# Fitting a minibinder to chorismate mutase

On the surface of a bacterial chorismate mutase lies a helical patch that mixes aromatic rings with charged side chains. An 80-residue minibinder covers this patch with a loop and its second and third helices.

Target sequence: MTNSDPKTMLSHYRQSIDNLDAALINILAERFRCTERVGFLKARYGLAPRDEERERLQLERVRGIAANAGLDEDFAQDFLSLLLREVVKNHAAIAHDYNGDKAAAS

Starting binder: SLLERLKEKGENEIETGKSYHMPVFAAAEEVYDEIKASGGEGSEEMEEEFMSILDALLDAIDNKDREAYLAAVEELEALQ

Structure prediction before any mutation:
């Protein structure tokens, strides 16, 4: 069996993709840890979970990053939009838990 | 005590590897609010120090560094 057969060649690419998926998930986990701290800040100071102007600027910025990296800009924007929706949901949950923890004086 | 609860929360999150740190946030805030209540209103400088300490607590949990966690708890206690 040689390294040039199609199954072996596909296996090498799939290993690379698996490694990249692992790296991607770890980056996302770190990003969510950071936004969790922002969520606590917002809850403590009574700030709204959603900031539409900030979101617009983030999407514009990521399109520029994608263009420089050779990634489709619309895809990058859609991907970040998904993340931002999850972050807003998480910030709302943090705000709810924050008020609930103050009520747990038992 | 509030400080003891904060220590226990951090040890538990380090032991379990949990990815949701709201219990530590809440426990740390309880300590901080008690400090503010005994010394009056907090300042912007005091708030900045608290947020820095909170980052240190969370970094310690993420690194599973019990010594760093307890050091950050000590820093929070010293805000008085």
């Amino acid at each position: 069996m040689t390294n040039s057969d199609p199954k072996t060649m596909l296996s090498h690419y799939r290993q690379s993709i698996d490694n990249l998926d692992a790296a991607l998930i770890n980056i996302l986990a770190e990003r969510f840890r950071c936004t969790e701290r922002v969520g606590f800040l917002k809850a403590r100071y009574g700030l709204a979970p959603r900031d539409e102007e900030r979101e617009r600027l983030q999407l514009e910025r990521v399109r520029g990053i994608a263009a420089n990296a050779g990634l489709d800009e619309d895809f990058a924007q859609d991907f970040l939009s998904l993340l931002l929706r999850e972050v807003v949901k998480n910030h709302a949950a943090i705000a709810h838990d924050y008020n609930g923890d103050k009520a747990a004086a038992s | 005590s509030l400080l003891e609860r904060l220590k226990e929360k951090g040890e538990n999150e380090i032991e379990t590897g949990k990815s949701y740190h709201m219990p530590v946030f809440a426990a740390a805030e309880e300590v901080y609010d008690e400090i503010k209540a005994s010394g009056g209103e907090g300042s912007e400088e005091m708030e900045e120090e608290f947020m820095s300490i909170l980052d240190a607590l969370l970094d310690a949990i993420d690194n599973k560094d019990r010594e760093a966690y307890l050091a950050a708890v000590e820093e929070l206690e010293a805000l008085q």

All structures and binding effects here are computed, and none has been measured. A script chooses the mutations and makes each design from the current lead, the best binder so far.

## Where the two helices meet the target

The first design combines Tyr32Phe in helix 2 with Met51Phe in helix 3. The binder's Tyr32 rests against the target's Arg44, while Met51 only grazes the target's Leu41. Predicted target engagement improves greatly over the start, making this the current lead.

Phe32 keeps the Arg44 contact, and Phe51 settles against the target's Phe40, Leu41, Arg44 and Tyr45. A broad ring probably fills this space better than a slender methionine, though this design cannot divide the credit between its mutations.

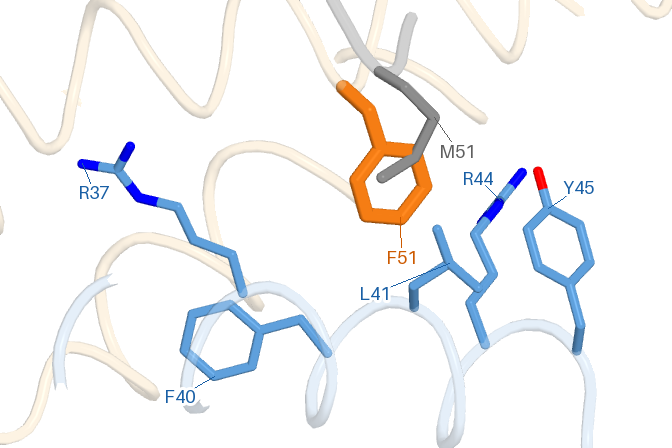
Met51Phe near the target's Phe40, Leu41, Arg44 and Tyr45, with the old side chain in gray, the new one in orange and target residues in blue. Dashes in these pictures mark polar contacts in a single prediction; only those that persist from model to model count as bonds in the text.

Ala26Asn changes a helix 2 alanine that just reaches the target's Asp101. With this mutation, modelled binding appears enhanced, and it is carried forward. Asn26 forms a hydrogen bond to Asp101, a likely source of the gain, since an amide can donate to a carboxylate and a methyl group cannot.

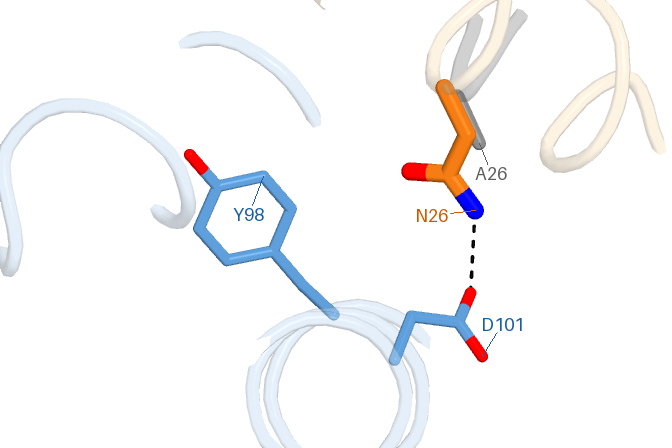
Ala26Asn beside the target's Tyr98 and Asp101.

## Around the target's Phe40 and Asp97

Ser19Glu and Met22Asp come together. In the binder's loop, Ser19 brushes the target's Glu36, and in helix 2, Met22 lies against the target's Phe40, Asp97 and Tyr98. In this variant, predicted recognition is far poorer, and the current lead stays.

No reliable bound arrangement emerges. Each new carboxylate would sit near an acidic target residue, and Asp22 would also give up nonpolar contact, so either mutation could be responsible.

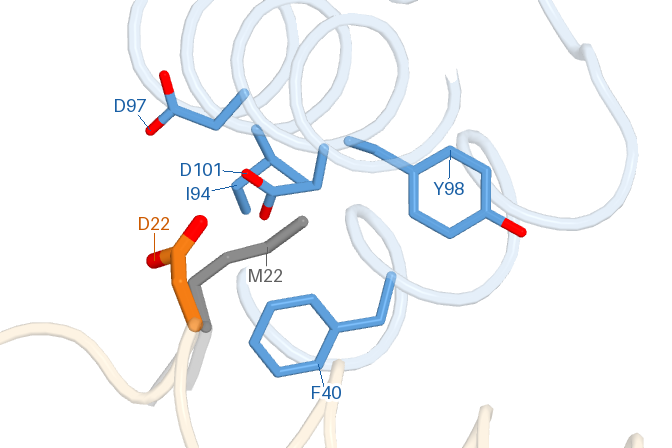
Met22Asp laid onto the earlier design's pose, near the target's Phe40, Asp97 and Tyr98.

Met22Tyr replaces the same methionine, with its contacts to Phe40, Asp97 and Tyr98. Relative to the current lead, it is predicted to favor complex formation, and it is kept.

Tyr22 retains those contacts, reaches the target's Asp101, and forms hydrogen bonds to Asp101 and the backbone of Asp97 and Tyr98. A ring tipped with a hydroxyl seems well suited to this partly polar site. The gain comes even though the binder's Asn26 loses its own hydrogen bond to Asp101.

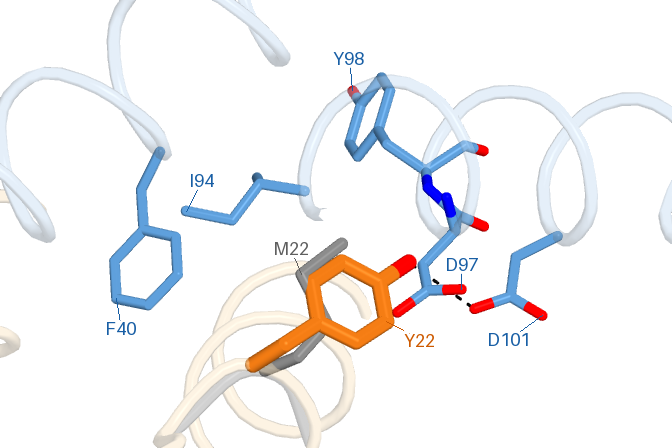
Met22Tyr among the target's Phe40, Asp97, Tyr98 and Asp101.

His21Phe alters a loop histidine that touches the target's Glu36 and Phe40 and has a backbone hydrogen bond with Glu36. Computed engagement falls sharply, and the mutation is dropped. The binder can no longer be placed with confidence. Aromatic character alone seems insufficient here, so histidine's smaller size or polar nitrogens may matter.

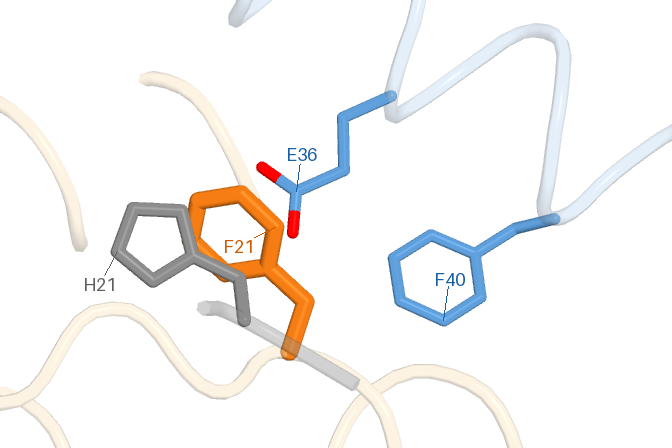
His21Phe beside the target's Glu36 and Phe40.

Leu54Phe enlarges a helix 3 residue that only skims the target's Phe40. In its presence, predicted binding appears essentially unaffected, and Leu54 stays.

The new ring does lie against Phe40, but the binder's Phe51 and Leu58 lose their contact with it, and Tyr22 loses its hydrogen bond to the backbone of the target's Tyr98. The gains and losses probably cancel.

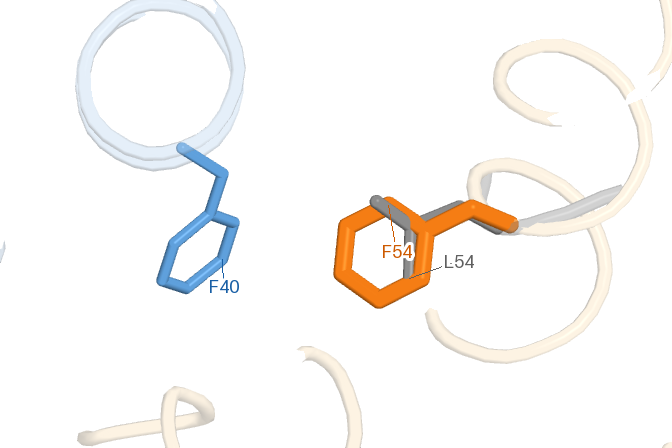
Leu54Phe next to the target's Phe40.

Tyr20Thr shortens a loop residue that leans on the target's Ile94 and forms a hydrogen bond to its Asp97. Modelled recognition is poorer in this variant, so Tyr20 remains. Thr20 makes only faint contact with the target's Glu36. It still has a hydroxyl, but apparently lacks the reach to replace either of tyrosine's interactions.

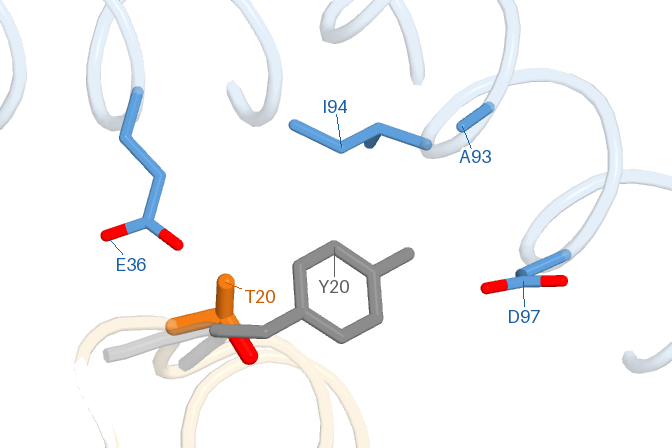
Tyr20Thr with the target's Glu36, Ile94 and Asp97.

## Along the target's arginines

Glu29Phe and Asp33Glu both change helix 2. The binder's Glu29 lies against the target's Arg44 and Tyr98, with salt bridges to Arg44 and Lys102 and a hydrogen bond to Tyr98. The binder's Asp33 also pairs with Arg44. Relative to the current lead, the mutations are predicted to strongly disfavor complex formation, and neither is kept.

The complex has no dependable geometry. A phenyl ring cannot supply glutamate's charge or hydrogen bonding, which is a plausible cause, although the longer side chain at 33 may contribute.

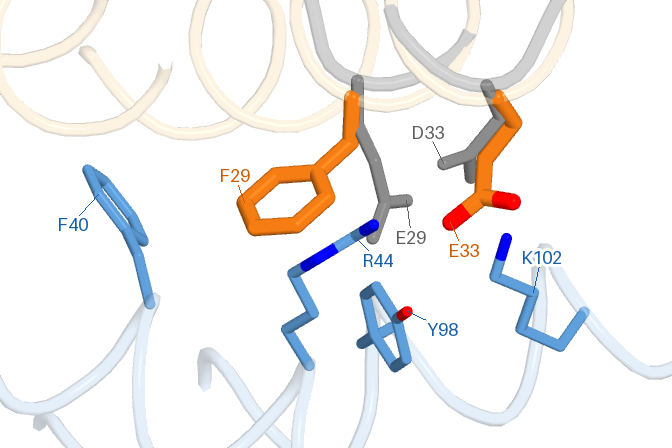
Glu29Phe and Asp33Glu laid onto the earlier design's pose, near the target's Arg44, Tyr98 and Lys102.

Phe32Trp enlarges the helix 2 ring that rests on the target's Arg44. Predicted engagement is greatly reduced, and Phe32 stays. Trp32 hardly meets Arg44, while the binder's His21 and Phe51 both lose contact with the target's Phe40. The bulkier indole may shift the fit well beyond its own position.

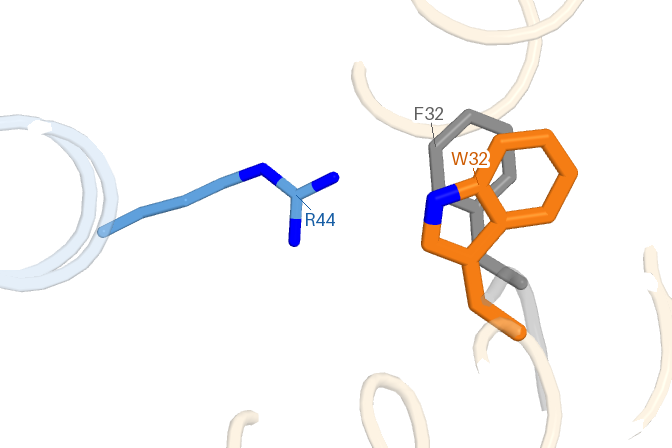
Phe32Trp beside the target's Arg44.

Glu47Trp replaces a helix 3 glutamate that has a salt bridge to the target's Arg44 and a hydrogen bond to its Tyr45. With tryptophan here, computed binding appears much diminished, and the design is set aside. No convincing complex is found, perhaps because the charge pair is gone, the ring is too large, or both.

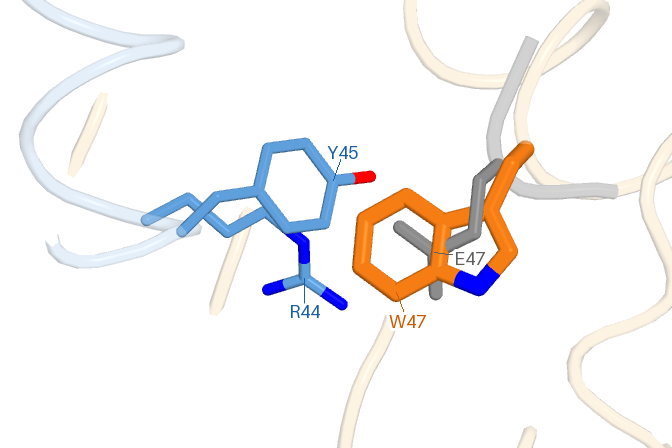
Glu47Trp laid onto the earlier design's pose, by the target's Arg44 and Tyr45.

Farther along helix 3, Asp62Tyr changes an aspartate that sits against the target's Arg33 and pairs with its charge. Predicted recognition is far poorer, so Asp62 is retained. The binder's placement becomes uncertain. Tyrosine can stack on arginine, but here that seems a poor substitute for a salt bridge.

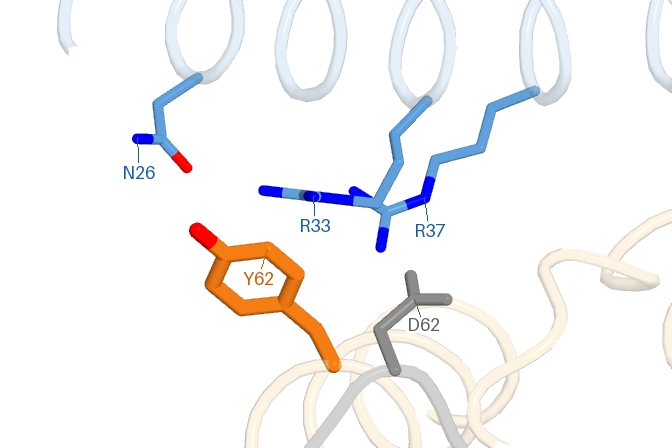
Asp62Tyr near the target's Arg33 and Arg37.

Phe51Gln puts a polar side chain where the binder's ring meets the target's Phe40, Leu41, Arg44 and Tyr45. Relative to the current lead, it is expected to disfavor complex formation, and Phe51 stays.

Gln51 only brushes Leu41 and Arg44. The binder's Phe25 and Phe50 gain contact with Arg44, while its Phe32 loses that contact and Asp33 loses its salt bridge. This single mutation supports the idea that a large nonpolar surface at 51 is useful in itself.

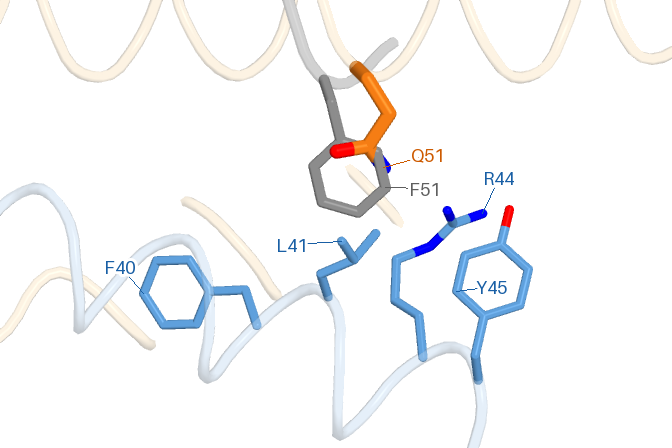
Phe51Gln among the target's Phe40, Leu41, Arg44 and Tyr45.

## The loop and the near end of helix 2

His21Lys places a positive charge where the binder's histidine meets the target's Glu36 and Phe40. Modelled engagement drops steeply, and the current lead is unchanged. Although lysine could in principle pair with Glu36, no well-defined complex results. Together with His21Phe, this suggests that the site prefers a compact, polar ring.

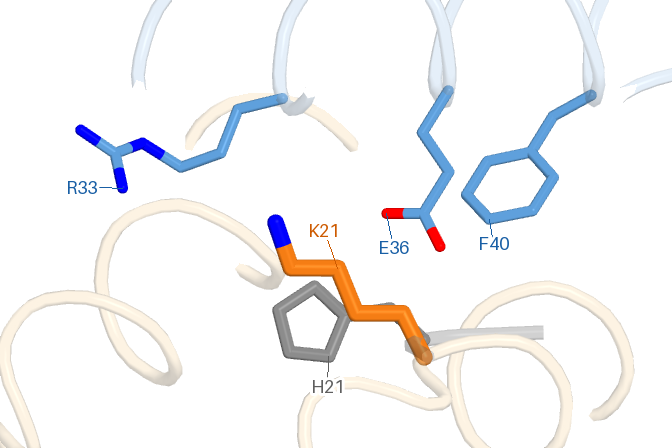
His21Lys laid onto the earlier design's pose, near the target's Arg33, Glu36 and Phe40.

His21Asp changes that histidine, by the target's Glu36 and Phe40, together with Asn26Asp, where the binder's asparagine now only grazes the target's Asp101. In their presence, predicted binding appears severely diminished, and both are discarded.

The bound arrangement is unresolved. Each aspartate would face a target carboxylate, so repulsion is plausible, but the other variants at 21 suggest that losing histidine could be enough.

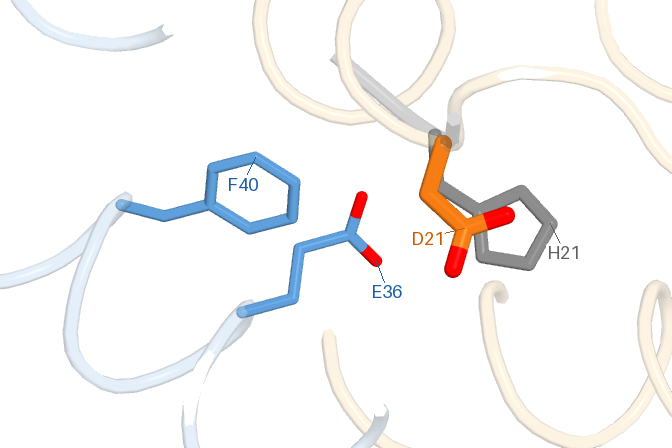
His21Asp laid onto the earlier design's pose, beside the target's Glu36 and Phe40.

Glu29Tyr changes only the binder glutamate that links the target's Arg44, Tyr98 and Lys102. In this variant, computed recognition is far poorer, and Glu29 stays. There is no trustworthy placement to inspect. Tyrosine can form hydrogen bonds but not salt bridges, so both designs with a ring at 29 are consistent with a need for negative charge, though bulk may also matter.

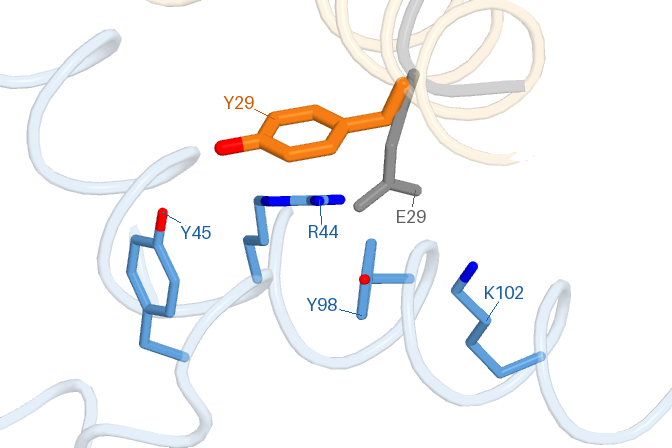
Glu29Tyr laid onto the earlier design's pose, among the target's Arg44, Tyr45, Tyr98 and Lys102.

Phe25Ile replaces a helix 2 ring that nestles against the target's Phe40 and Tyr98. Relative to the current lead, it is predicted to disfavor complex formation heavily, and it is not adopted. The binder finds no clear position. Isoleucine is also hydrophobic, but its short, branched shape probably cannot span these aromatic neighbors.

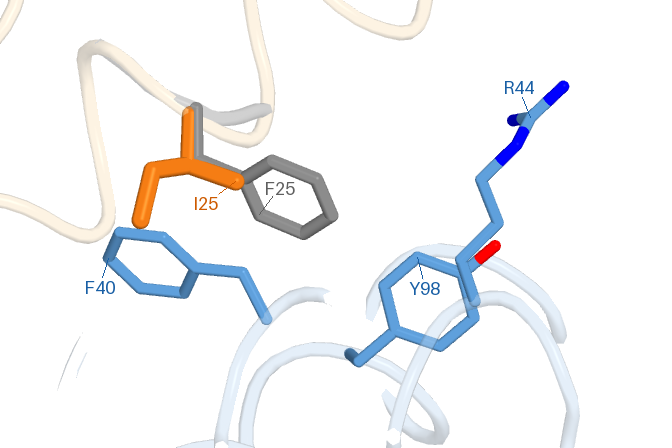
Phe25Ile laid onto the earlier design's pose, near the target's Phe40, Arg44 and Tyr98.

## The margins of the interface

Lys18Asn changes a binder loop residue that has no consistent contact with the target. Predicted engagement improves, and this design becomes the current lead. Asn18 makes no lasting contact either, and the binder's Phe51 loses touch with the target's Phe40. The contacts do not explain the gain.

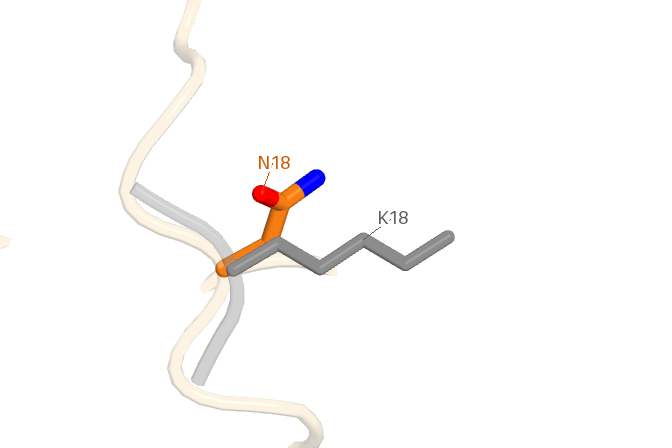
Lys18Asn, with no target residue close enough to be drawn.

Glu47Leu replaces the binder glutamate that pairs with the target's Arg44 and both touches and hydrogen-bonds to its Tyr45. With leucine present, modelled binding appears greatly diminished, and Glu47 stays. No credible bound structure emerges. Since medium-sized leucine fares much like bulky tryptophan, the missing carboxylate is a likelier cause than size alone.

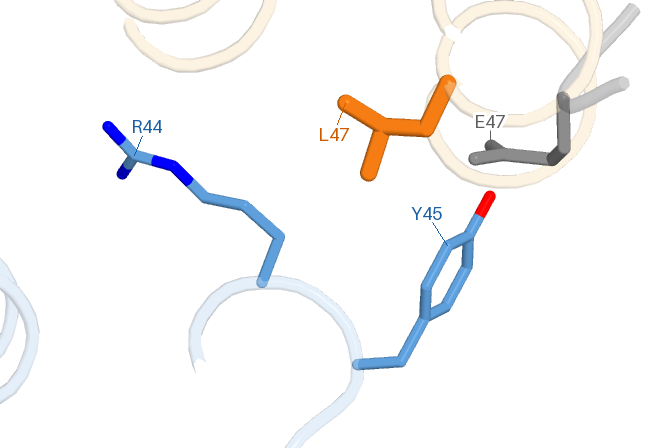
Glu47Leu beside the target's Arg44 and Tyr45.

## The whole interface

The best design overall carries Lys18Asn, Met22Tyr, Ala26Asn, Tyr32Phe and Met51Phe. Its predicted binding is far better than that of the starting binder, and its interface is modelled with confidence.

Final binder: SLLERLKEKGENEIETGNSYHYPVFNAAEEVFDEIKASGGEGSEEMEEEFFSILDALLDAIDNKDREAYLAAVEELEALQ

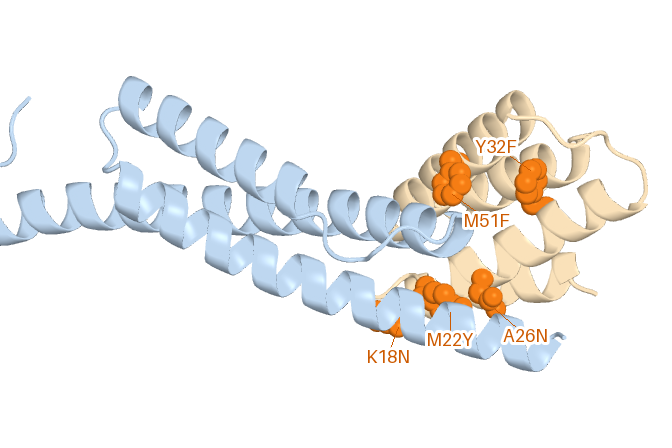
The final complex, with the target in pale blue, the binder in pale orange and side chains that differ from the start as orange spheres.

The predictions favor a binder that meets this target's aromatic patch with closely fitted rings. Tyr22 and Phe25 cover the target's Phe40 and Tyr98, with Tyr22 adding hydrogen bonds. Phe51 covers the target's Leu41, Arg44 and Tyr45, and the binder's Phe32 flanks Arg44. In the loop, the predictions favor Tyr20 reaching the target's Ile94 and Asp97, and His21 beside the target's Glu36. Asparagine is also preferred at binder positions 18 and 26, though neither has a clear role in the final interface.

Around those rings, the predictions favor carboxylates facing the target's positive charges: Glu29 toward its Arg44 and Lys102, Glu47 toward its Arg44, and Asp62 toward its Arg33 and Arg37. The binder's Asp33, Asp55 and Asp59 add salt bridges whose individual worth is untested.

The changes to avoid are those that trade the binder's acids at 29, 47 and 62 for uncharged side chains, replace His21, remove the rings at 20, 25 or 51, or enlarge position 32 to tryptophan. New acids near the target's Glu36, Asp97 and Asp101 also look unfavorable, though they appear only in paired mutations.